Target, a Roadblock/LAMTOR2 domain-containing protein from Candidatus Marsarchaeota group 2 (possibly one domain of it): MLSTEGVFPSATMYLMYRKVFKYAWIFNFKLSDLLKDIRGSLKSILDQHLKAVILIDRYGTQLASVSSIDLQRETLSKVSAVLYGSAERLGETLSRGSPRYIIIEYNNMVLCIVKTMSGKYVVVGVSDGYTQDIRSKLEGLSVKL

Starting antibody Fv, numbered sequentially along each chain: VH: QVQLVQSGAEVKKPGSSVKVSCKASGGTFRAHTVSWVRQAPGQGLEWMGWIVSIFDKTNYAQKFQGRVIITADESSNTAYMELNSLKSEDTAVYYCAKEGGYQPFDDDSPDIDALDIWGQGTMVTVSS VL: DIVLTQTPLSLPVSLGDQASISCRSSQSLLDSNGDNYLHWYLQKPGQSPKLLIYKASNRASGVPDRFSGSGSGTDFTLKISRVEAEDLGVYFCSQTVNVDSITFGAGTKLELK

Predicted starting complex, target first:
Amino acid sequence: MLSTEGVFPSATMYLMYRKVFKYAWIFNFKLSDLLKDIRGSLKSILDQHLKAVILIDRYGTQLASVSSIDLQRETLSKVSAVLYGSAERLGETLSRGSPRYIIIEYNNMVLCIVKTMSGKYVVVGVSDGYTQDIRSKLEGLSVKL
Amino acid sequence: QVQLVQSGAEVKKPGSSVKVSCKASGGTFRAHTVSWVRQAPGQGLEWMGWIVSIFDKTNYAQKFQGRVIITADESSNTAYMELNSLKSEDTAVYYCAKEGGYQPFDDDSPDIDALDIWGQGTMVTVSS
Amino acid sequence: DIVLTQTPLSLPVSLGDQASISCRSSQSLLDSNGDNYLHWYLQKPGQSPKLLIYKASNRASGVPDRFSGSGSGTDFTLKISRVEAEDLGVYFCSQTVNVDSITFGAGTKLELK
Repeated sequence: MLSTEGVFPSATMYLMYRKVFKYAWIFNFKLSDLLKDIRGSLKSILDQHLKAVILIDRYGTQLASVSSIDLQRETLSKVSAVLYGSAERLGETLSRGSPRYIIIEYNNMVLCIVKTMSGKYVVVGVSDGYTQDIRSKLEGLSVKL
Repeated sequence: QVQLVQSGAEVKKPGSSVKVSCKASGGTFRAHTVSWVRQAPGQGLEWMGWIVSIFDKTNYAQKFQGRVIITADESSNTAYMELNSLKSEDTAVYYCAKEGGYQPFDDDSPDIDALDIWGQGTMVTVSS
Repeated sequence: DIVLTQTPLSLPVSLGDQASISCRSSQSLLDSNGDNYLHWYLQKPGQSPKLLIYKASNRASGVPDRFSGSGSGTDFTLKISRVEAEDLGVYFCSQTVNVDSITFGAGTKLELK
């Protein structure tokens, strides 16, 4: 169970969590404003290496996506959802639960996929090379969602 | 472009229930608000409630709270509105309609925040 | 609930006339971002409503420039500069400033004299 203010490191972290998961639905009247706020959070973690961040649901529908490079985002989103679902089925078969993350290394490109804390969404990151920073940045977003 | 196609007309007895479907083609409605609006013969428009299925969130007009259930089925790209305990005053055309504007990839997408795409309507007649 | 009062309820016109329809709200529809959450729809006979104007003054895609919306806060106006036969039908205003209780005006029927 996601809990009271006492389990968060700071009032700022708690308010951010409430805004994304609970506060927005209780107190926000406009869906577009919520989705644009989420998009701003994705945009804030892009850098010279992390080129794209896409937040999707379990069916591959984009909630928000940001990219500094040209990508087939709709296709990437659908395939990433299928890939993550398959990885979950593998973990279930192995009696190990959900994957902690998925990394696929291509020539001069790394794809990283993590599940959000709520378990409802998946964050997909694309970088120009593997770094620990890509995973930790995506995990930072996943805690908030 | 997204299109909404609704199920066909229904004739119902008082006390029964009706479930109207609204199937999207040419795109998805999961990250958009889908509203249900009804119109009694010769009368104006009455909002019943909405769903935002990507967040599993519904909201119902107070008048219909307890009688209306709005759901969505992702595998069929279809939204549903079920109205229970039907009365003769529930005779109306029932519309589904989708809010438009937001695009997850576009900083400049307009925030329309209005019902941009409408289904063709479903006539529900409640008579003994 | 926010009440929207449209006037007139019936507006007889000749083709080519200018038409003006008022929508007054029991509460302000202006939000802190400066947007007015008042929308206009046209319902032609036998058809679904069609969005004409969103957020008081923005024309929806495909809507001719003879349609214009204006107003702020509680008083809003839809104008048609030169009425054409295809413009006949019922015009509704609607508000979405309160997403928990979306409401519509009673409608204004635009019809030939």

The site combines a helical stretch of the target, from Leu31 to Lys43, with strands carrying Asp57, Leu63 and Tyr121. The antibody's heavy-chain loops make most of the starting contacts, while light-chain Tyr37 rests on target Lys30. All structures and binding outcomes here are computer predictions, and none comes from an assay. Each round is compared with the parent sequence, the best design so far, which changes only when a variant beats it.

Q: Heavy-chain Lys57 has no steady contact, heavy-chain Asp113 hydrogen-bonds to target Ser32, and light-chain Tyr37 touches target Lys30. Are heavy-chain p.Lys57Asp/p.Asp113His and light-chain p.Tyr37Trp a good or bad idea for predicted binding?

A: A bad idea; predicted binding drops. The variant has no reliable pose, so contacts cannot explain why. Disturbing either existing interaction could contribute.

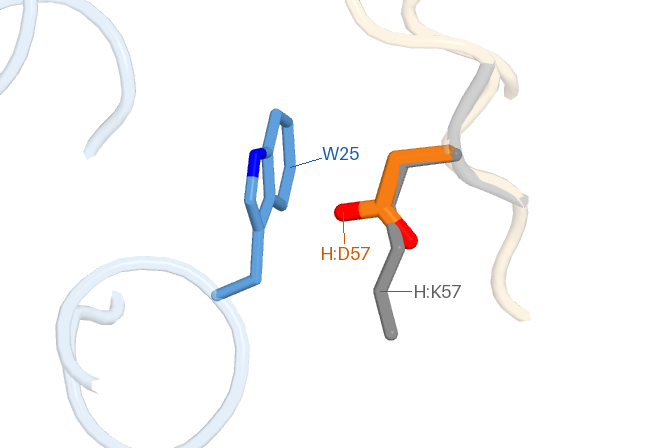
Heavy-chain p.Lys57Asp near target Trp25, with the old side chain gray, the new one orange and target residues blue. Throughout, dashed lines are the polar contacts of just the one model drawn; the text follows the consensus of the predictions, so the two can differ.

Q: Heavy-chain Phe55 nestles among target Trp25, Leu31, Leu34, Leu35, Leu63 and Tyr121. Light-chain Tyr37 meets target Lys30, and light-chain Asp100 has no steady partner. Any predicted penalty from heavy-chain p.Phe55Asp and light-chain p.Tyr37Ile/p.Asp100Tyr?

A: Yes, a large predicted penalty, with no dependable pose. Burying a charge in a hydrophobic pocket is costly, making heavy-chain Asp55 the leading suspect.

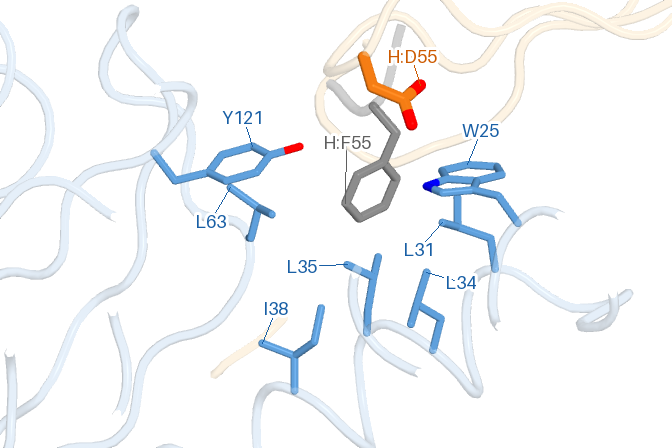
Heavy-chain p.Phe55Asp with target Trp25, Leu31, Leu34, Leu35, Leu63 and Tyr121.

Q: Heavy-chain Asp106 grazes target Arg39, and heavy-chain Ser109 has no steady contact. Heavy-chain Asp111 touches target Ser32 and salt-bridges Lys36, but lies near the like-charged Asp33. Which way does heavy-chain p.Asp106Tyr/p.Ser109Val/p.Asp111Trp shift predicted affinity?

A: Neither way; predicted affinity is about unchanged. Heavy-chain Tyr106 reaches target Arg73, heavy-chain Val109 stays free, and heavy-chain Trp111 covers target Leu31, Ser32 and Leu35. However, the salt bridge goes, heavy-chain Phe55 and Tyr102 lose target Leu35, and the latter loses its hydrogen bond to target Leu63. Gains and losses may cancel.

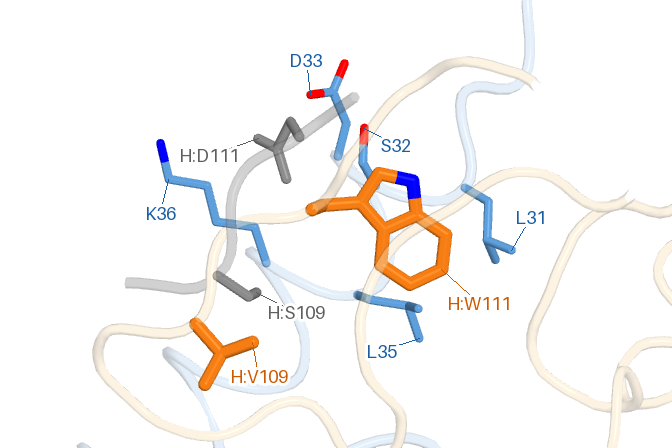
Heavy-chain p.Ser109Val/p.Asp111Trp with target Leu31, Ser32, Asp33, Leu35 and Lys36.

Q: Heavy-chain Thr28 brushes target Thr61, heavy-chain Asp111 pairs with target Lys36, and light-chain Asp100 is unengaged. True or false: heavy-chain p.Thr28Asn/p.Asp111Pro with light-chain p.Asp100Pro is predicted to bind less tightly than the parent sequence.

A: False; predicted binding is roughly equal. Heavy-chain Asn28 still brushes target Thr61, light-chain Pro100 stays unengaged, and heavy-chain Pro111 keeps only target Ser32. The lost salt bridge may be worth little, offset by repulsion from target Asp33.

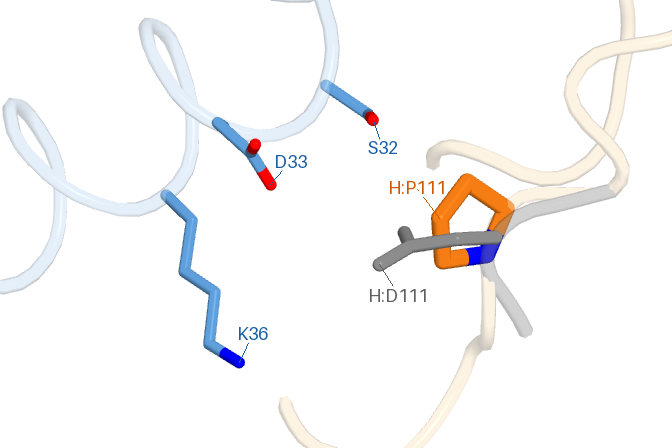
Heavy-chain p.Asp111Pro with target Ser32, Asp33 and Lys36.

Q: Heavy-chain Arg30 salt-bridges target Asp57 and leans on Tyr59. Heavy-chain Ile54 fits against target Asp57, Thr61 and Leu63, its backbone hydrogen-bonding to Tyr121. Light-chain Val99 skims target Phe29. Should heavy-chain p.Arg30Lys/p.Ile54Met and light-chain p.Val99Tyr go into affinity maturation?

A: No; predicted binding falls sharply, and no credible pose emerges. Lysine keeps the charge but lacks arginine's flat guanidinium group, while methionine lacks isoleucine's branching. Shape may matter here, though the bulkier tyrosine could also contribute.

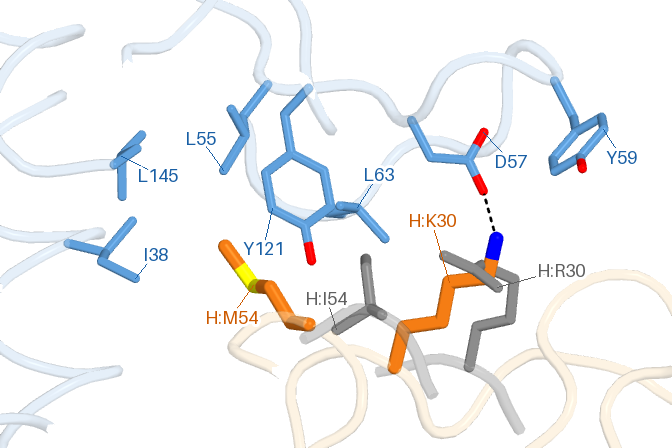
Heavy-chain p.Arg30Lys/p.Ile54Met with target Asp57, Tyr59, Leu63 and Tyr121.

Q: Heavy-chain Thr28 grazes target Thr61, heavy-chain Phe55 fills the leucine-lined pocket, and heavy-chain Asp111 pairs with target Lys36. Is heavy-chain p.Thr28Arg/p.Phe55His/p.Asp111Leu a weaker or stronger predicted partner?

A: Much weaker, the model suggests, with no settled pose. The other two positions tolerate changes in earlier rounds, so suspicion falls on histidine, which is aromatic but probably too polar for this pocket.

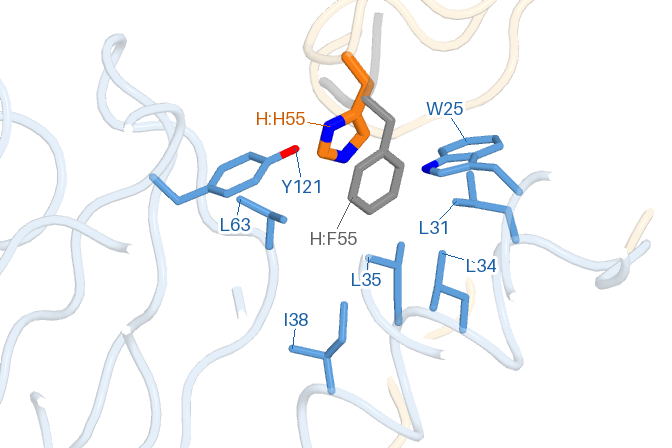
Heavy-chain p.Phe55His with target Trp25, Leu31, Leu34, Leu35, Leu63 and Tyr121.

Q: Heavy-chain Arg30 engages target Asp57 and Tyr59, while heavy-chain Ala31 lightly touches target Leu31, Leu35 and Gln62. Is heavy-chain p.Arg30Ile/p.Ala31Ile a good or bad idea for predicted binding?

A: A bad idea; predicted binding plunges and the pose becomes uncertain. Isoleucine cannot form the salt bridge, a plausible cause, although the neighboring substitution may share responsibility.

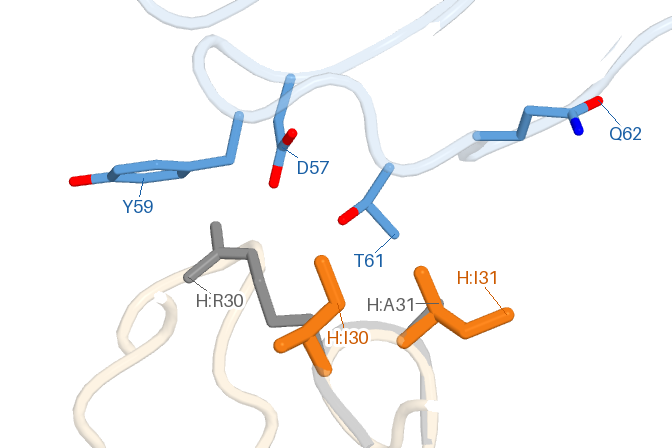
Heavy-chain p.Arg30Ile/p.Ala31Ile with target Asp57, Tyr59, Thr61 and Gln62.

Q: Neither heavy-chain Lys57 nor light-chain Asp100 steadily touches the target. Any predicted penalty from heavy-chain p.Lys57Leu and light-chain p.Asp100Phe?

A: None; the prediction is a bonus, and both enter the parent sequence. Heavy-chain Leu57 remains free, but light-chain Phe100 meets target Asn28, and light-chain Val99 now rests on target Lys30. Extra packing at this edge may explain the gain, though neither substitution is tested alone.

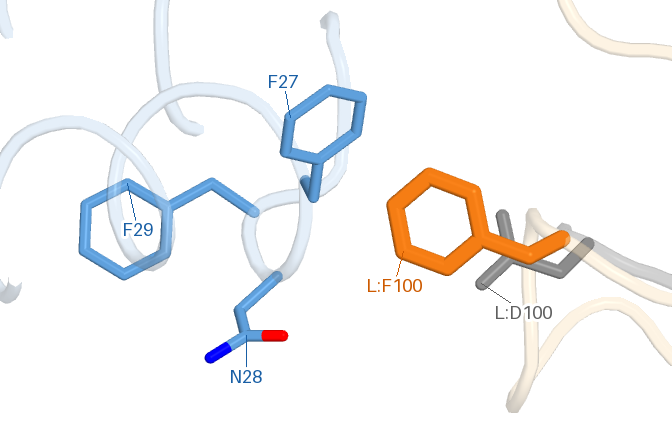
Light-chain p.Asp100Phe with target Phe27, Asn28 and Phe29.

Q: Heavy-chain Ile54 sits against target Asp57, Thr61 and Leu63 and hydrogen-bonds to Tyr121. Heavy-chain Tyr102 contacts target Leu35 and Leu63, hydrogen-bonding to the latter's backbone. Which way does heavy-chain p.Ile54Pro/p.Tyr102Arg shift predicted affinity?

A: Steeply downward in the prediction, leaving no trustworthy pose. Proline may distort the loop, and arginine puts a charge beside leucines. Either could disrupt the fit.

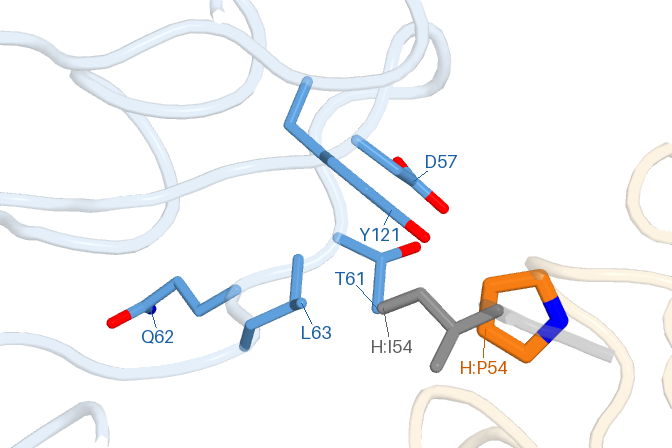
Heavy-chain p.Ile54Pro with target Asp57, Thr61, Gln62, Leu63 and Tyr121.

Q: Heavy-chain Thr33 skims target Leu31, heavy-chain Leu57 has no steady contact, and light-chain Val99 rests on target Lys30. True or false: heavy-chain p.Thr33Leu/p.Leu57Trp with light-chain p.Val99Thr is predicted to bind less tightly than the parent sequence.

A: False; it is predicted to bind more tightly and becomes the parent sequence. Heavy-chain Leu33 still only skims target Leu31, but heavy-chain Trp57 reaches target Met13, Met16, Phe29 and Leu34. Light-chain Thr99 touches target Phe29 and hydrogen-bonds to its backbone, and heavy-chain Trp50 also gains contact with it. New hydrophobic burial and the hydrogen bond may both help.

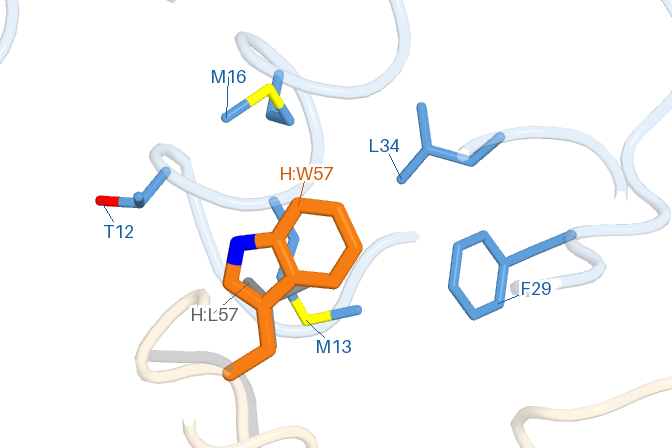
Heavy-chain p.Leu57Trp with target Met13, Met16, Phe29 and Leu34.

Q: Heavy-chain Ala31 grazes target Leu31, Leu35 and Gln62, heavy-chain Asp111 pairs with target Lys36, and light-chain Asn98 is unengaged. Should heavy-chain p.Ala31Glu/p.Asp111Met and light-chain p.Asn98Asp go into affinity maturation?

A: No; they lower predicted binding. Heavy-chain Glu31 makes only glancing contacts, as does light-chain Asp98 with target Phe27. Heavy-chain Met111 touches target Ser32 and Lys36 without a salt bridge. Since earlier variants tolerate losing that bridge, the new unpaired charges near hydrophobic residues are likelier causes.

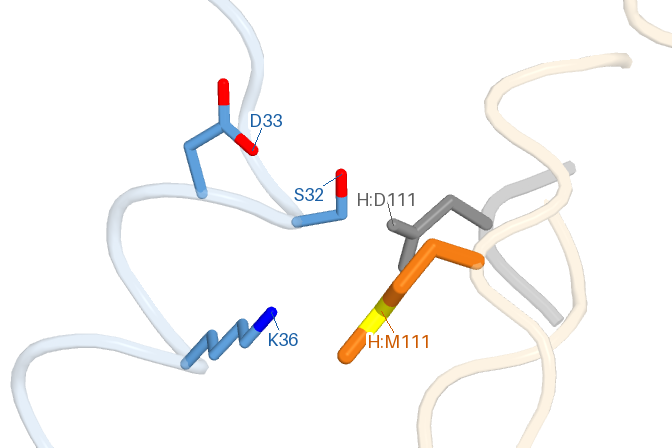
Heavy-chain p.Asp111Met with target Ser32, Asp33 and Lys36.

Q: Heavy-chain Ile54 contacts target Asp57, Thr61, Leu63 and Tyr121, heavy-chain Asn59 touches target Pro9, and light-chain Thr99 hydrogen-bonds to target Phe29. Do heavy-chain p.Ile54Leu/p.Asn59Thr and light-chain p.Thr99Asn make a weaker or stronger predicted partner?

A: Far weaker, by prediction. Heavy-chain Leu54 keeps target Leu63 and Tyr121 but loses Asp57 and Thr61. Heavy-chain Thr59 loses contact, and light-chain Asn99 bonds to the backbone of target Ile26 instead. Despite some new packing elsewhere, heavy-chain Trp50 leaves target Phe29 and heavy-chain Phe55 leaves target Leu63. Small changes of shape apparently loosen both patches.

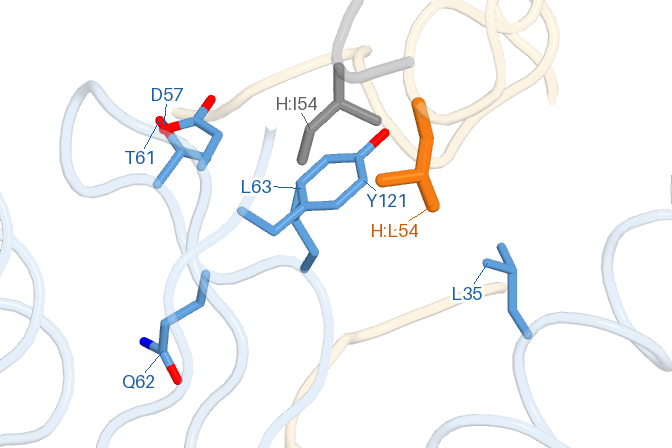
Heavy-chain p.Ile54Leu with target Asp57, Thr61, Leu63 and Tyr121.

Q: Heavy-chain Trp50 lies against target Met13 and Phe29, and the backbone of light-chain Val97 hydrogen-bonds to target Lys30. Are heavy-chain p.Trp50Ile and light-chain p.Val97Ser a good or bad idea for predicted binding?

A: A bad idea; predicted binding drops heavily, with no convincing pose. Serine could in principle keep a backbone bond, so losing the broad tryptophan ring seems the likelier cause.

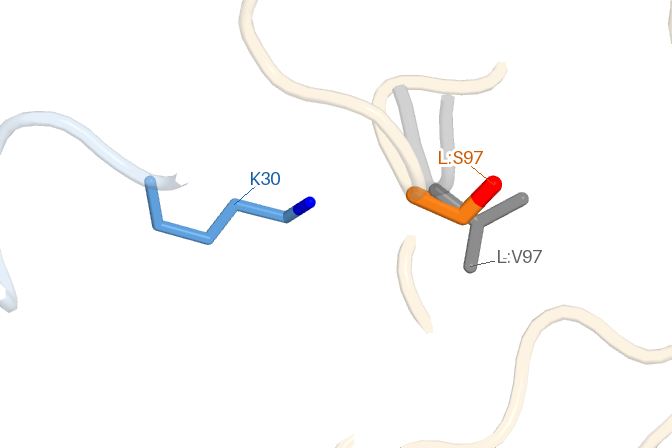
Light-chain p.Val97Ser with target Lys30.

Q: Heavy-chain Arg30 engages target Asp57, Tyr59 and Thr61. Heavy-chain Tyr102 touches target Leu35 and hydrogen-bonds to the Leu63 backbone, while heavy-chain Ser109 is free. Any predicted penalty from heavy-chain p.Arg30Lys/p.Tyr102Trp/p.Ser109Asn?

A: Yes, a severe predicted penalty, and no reliable pose. Lysine again may be a poor stand-in for arginine, and tryptophan adds bulk while removing tyrosine's hydroxyl. Their effects cannot be separated.

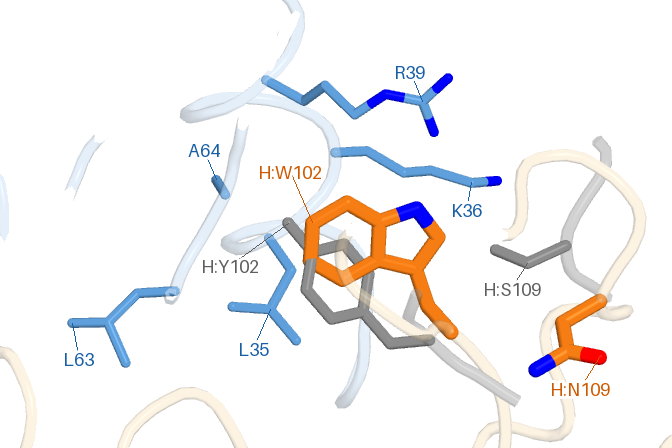
Heavy-chain p.Tyr102Trp/p.Ser109Asn with target Leu35, Lys36, Arg39 and Leu63.

Q: Heavy-chain Ala31 grazes target Leu31, Leu35 and Gln62. Heavy-chain Phe105 touches target Arg73, its backbone hydrogen-bonding to Arg39, and light-chain Ser32 is unengaged. Which way do heavy-chain p.Ala31Arg/p.Phe105Tyr and light-chain p.Ser32Tyr shift predicted affinity?

A: Upward; predicted affinity rises, and all three are kept. Heavy-chain Arg31 hydrogen-bonds to the backbone of target Gln62. Heavy-chain Tyr105 only brushes target Arg39, Gln62, Ser65 and Arg73, and light-chain Tyr32 skims target Asn28. Arginine can donate a bond that isoleucine and glutamate cannot, which may explain the gain, though its effect is not isolated.

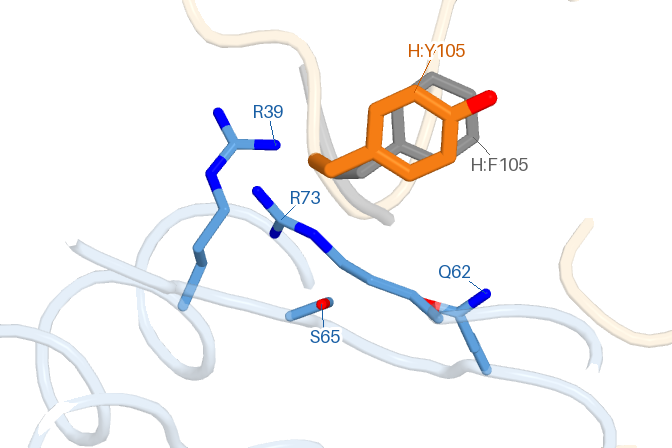
Heavy-chain p.Phe105Tyr with target Arg39, Gln62, Ser65 and Arg73.

The best design overall carries heavy-chain p.Ala31Arg/p.Thr33Leu/p.Lys57Trp/p.Phe105Tyr and light-chain p.Ser32Tyr/p.Val99Thr/p.Asp100Phe. It is predicted to bind far better than the start, with a confidently modelled interface.

Final sequence: VH: QVQLVQSGAEVKKPGSSVKVSCKASGGTFRRHLVSWVRQAPGQGLEWMGWIVSIFDWTNYAQKFQGRVIITADESSNTAYMELNSLKSEDTAVYYCAKEGGYQPYDDDSPDIDALDIWGQGTMVTVSS VL: DIVLTQTPLSLPVSLGDQASISCRSSQSLLDYNGDNYLHWYLQKPGQSPKLLIYKASNRASGVPDRFSGSGSGTDFTLKISRVEAEDLGVYFCSQTVNTFSITFGAGTKLELK

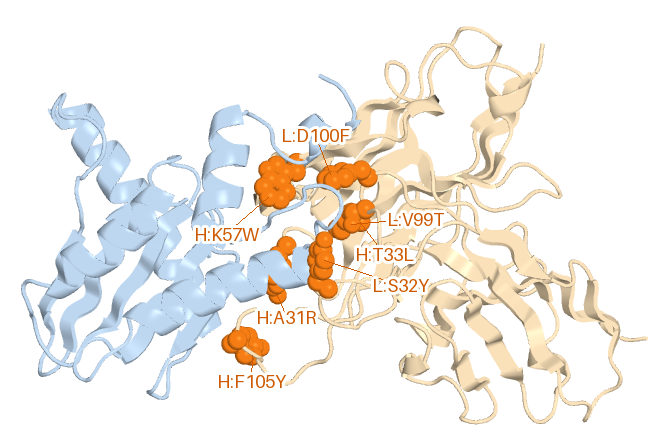
The final complex, with the target pale blue, the antibody pale orange and side chains that differ from the start as orange spheres.

For this target, the predictions favor a hydrophobic core of heavy-chain Phe55 in the leucine-lined pocket and branched heavy-chain Ile54 against target Thr61 and Leu63. Beside it, they favor heavy-chain Arg30 pairing with target Asp57, and heavy-chain Arg31 and Tyr102 bonding to the target backbone at Gln62 and Leu63. Heavy-chain Pro104 and Asp107, never varied, hold target Ser65 and Arg39 respectively.

The predictions also favor extending the interface around target Phe29, with aromatic heavy-chain Trp57 and light-chain Phe100, small polar light-chain Thr99, and heavy-chain Trp50 retained. In the final model, heavy-chain Trp57 keeps target Phe29 and Leu34 but meets Val7, Phe8 and Pro9 instead of the methionines, so its N-terminal partners are less certain.

Heavy-chain position 111 appears more forgiving. The predictions argue against polar residues at heavy-chain 55, unpaired acids near hydrophobic surfaces, and even conservative substitutions at heavy-chain 30, 54 and 102. Because every round combines substitutions, each of these preferences is an inference.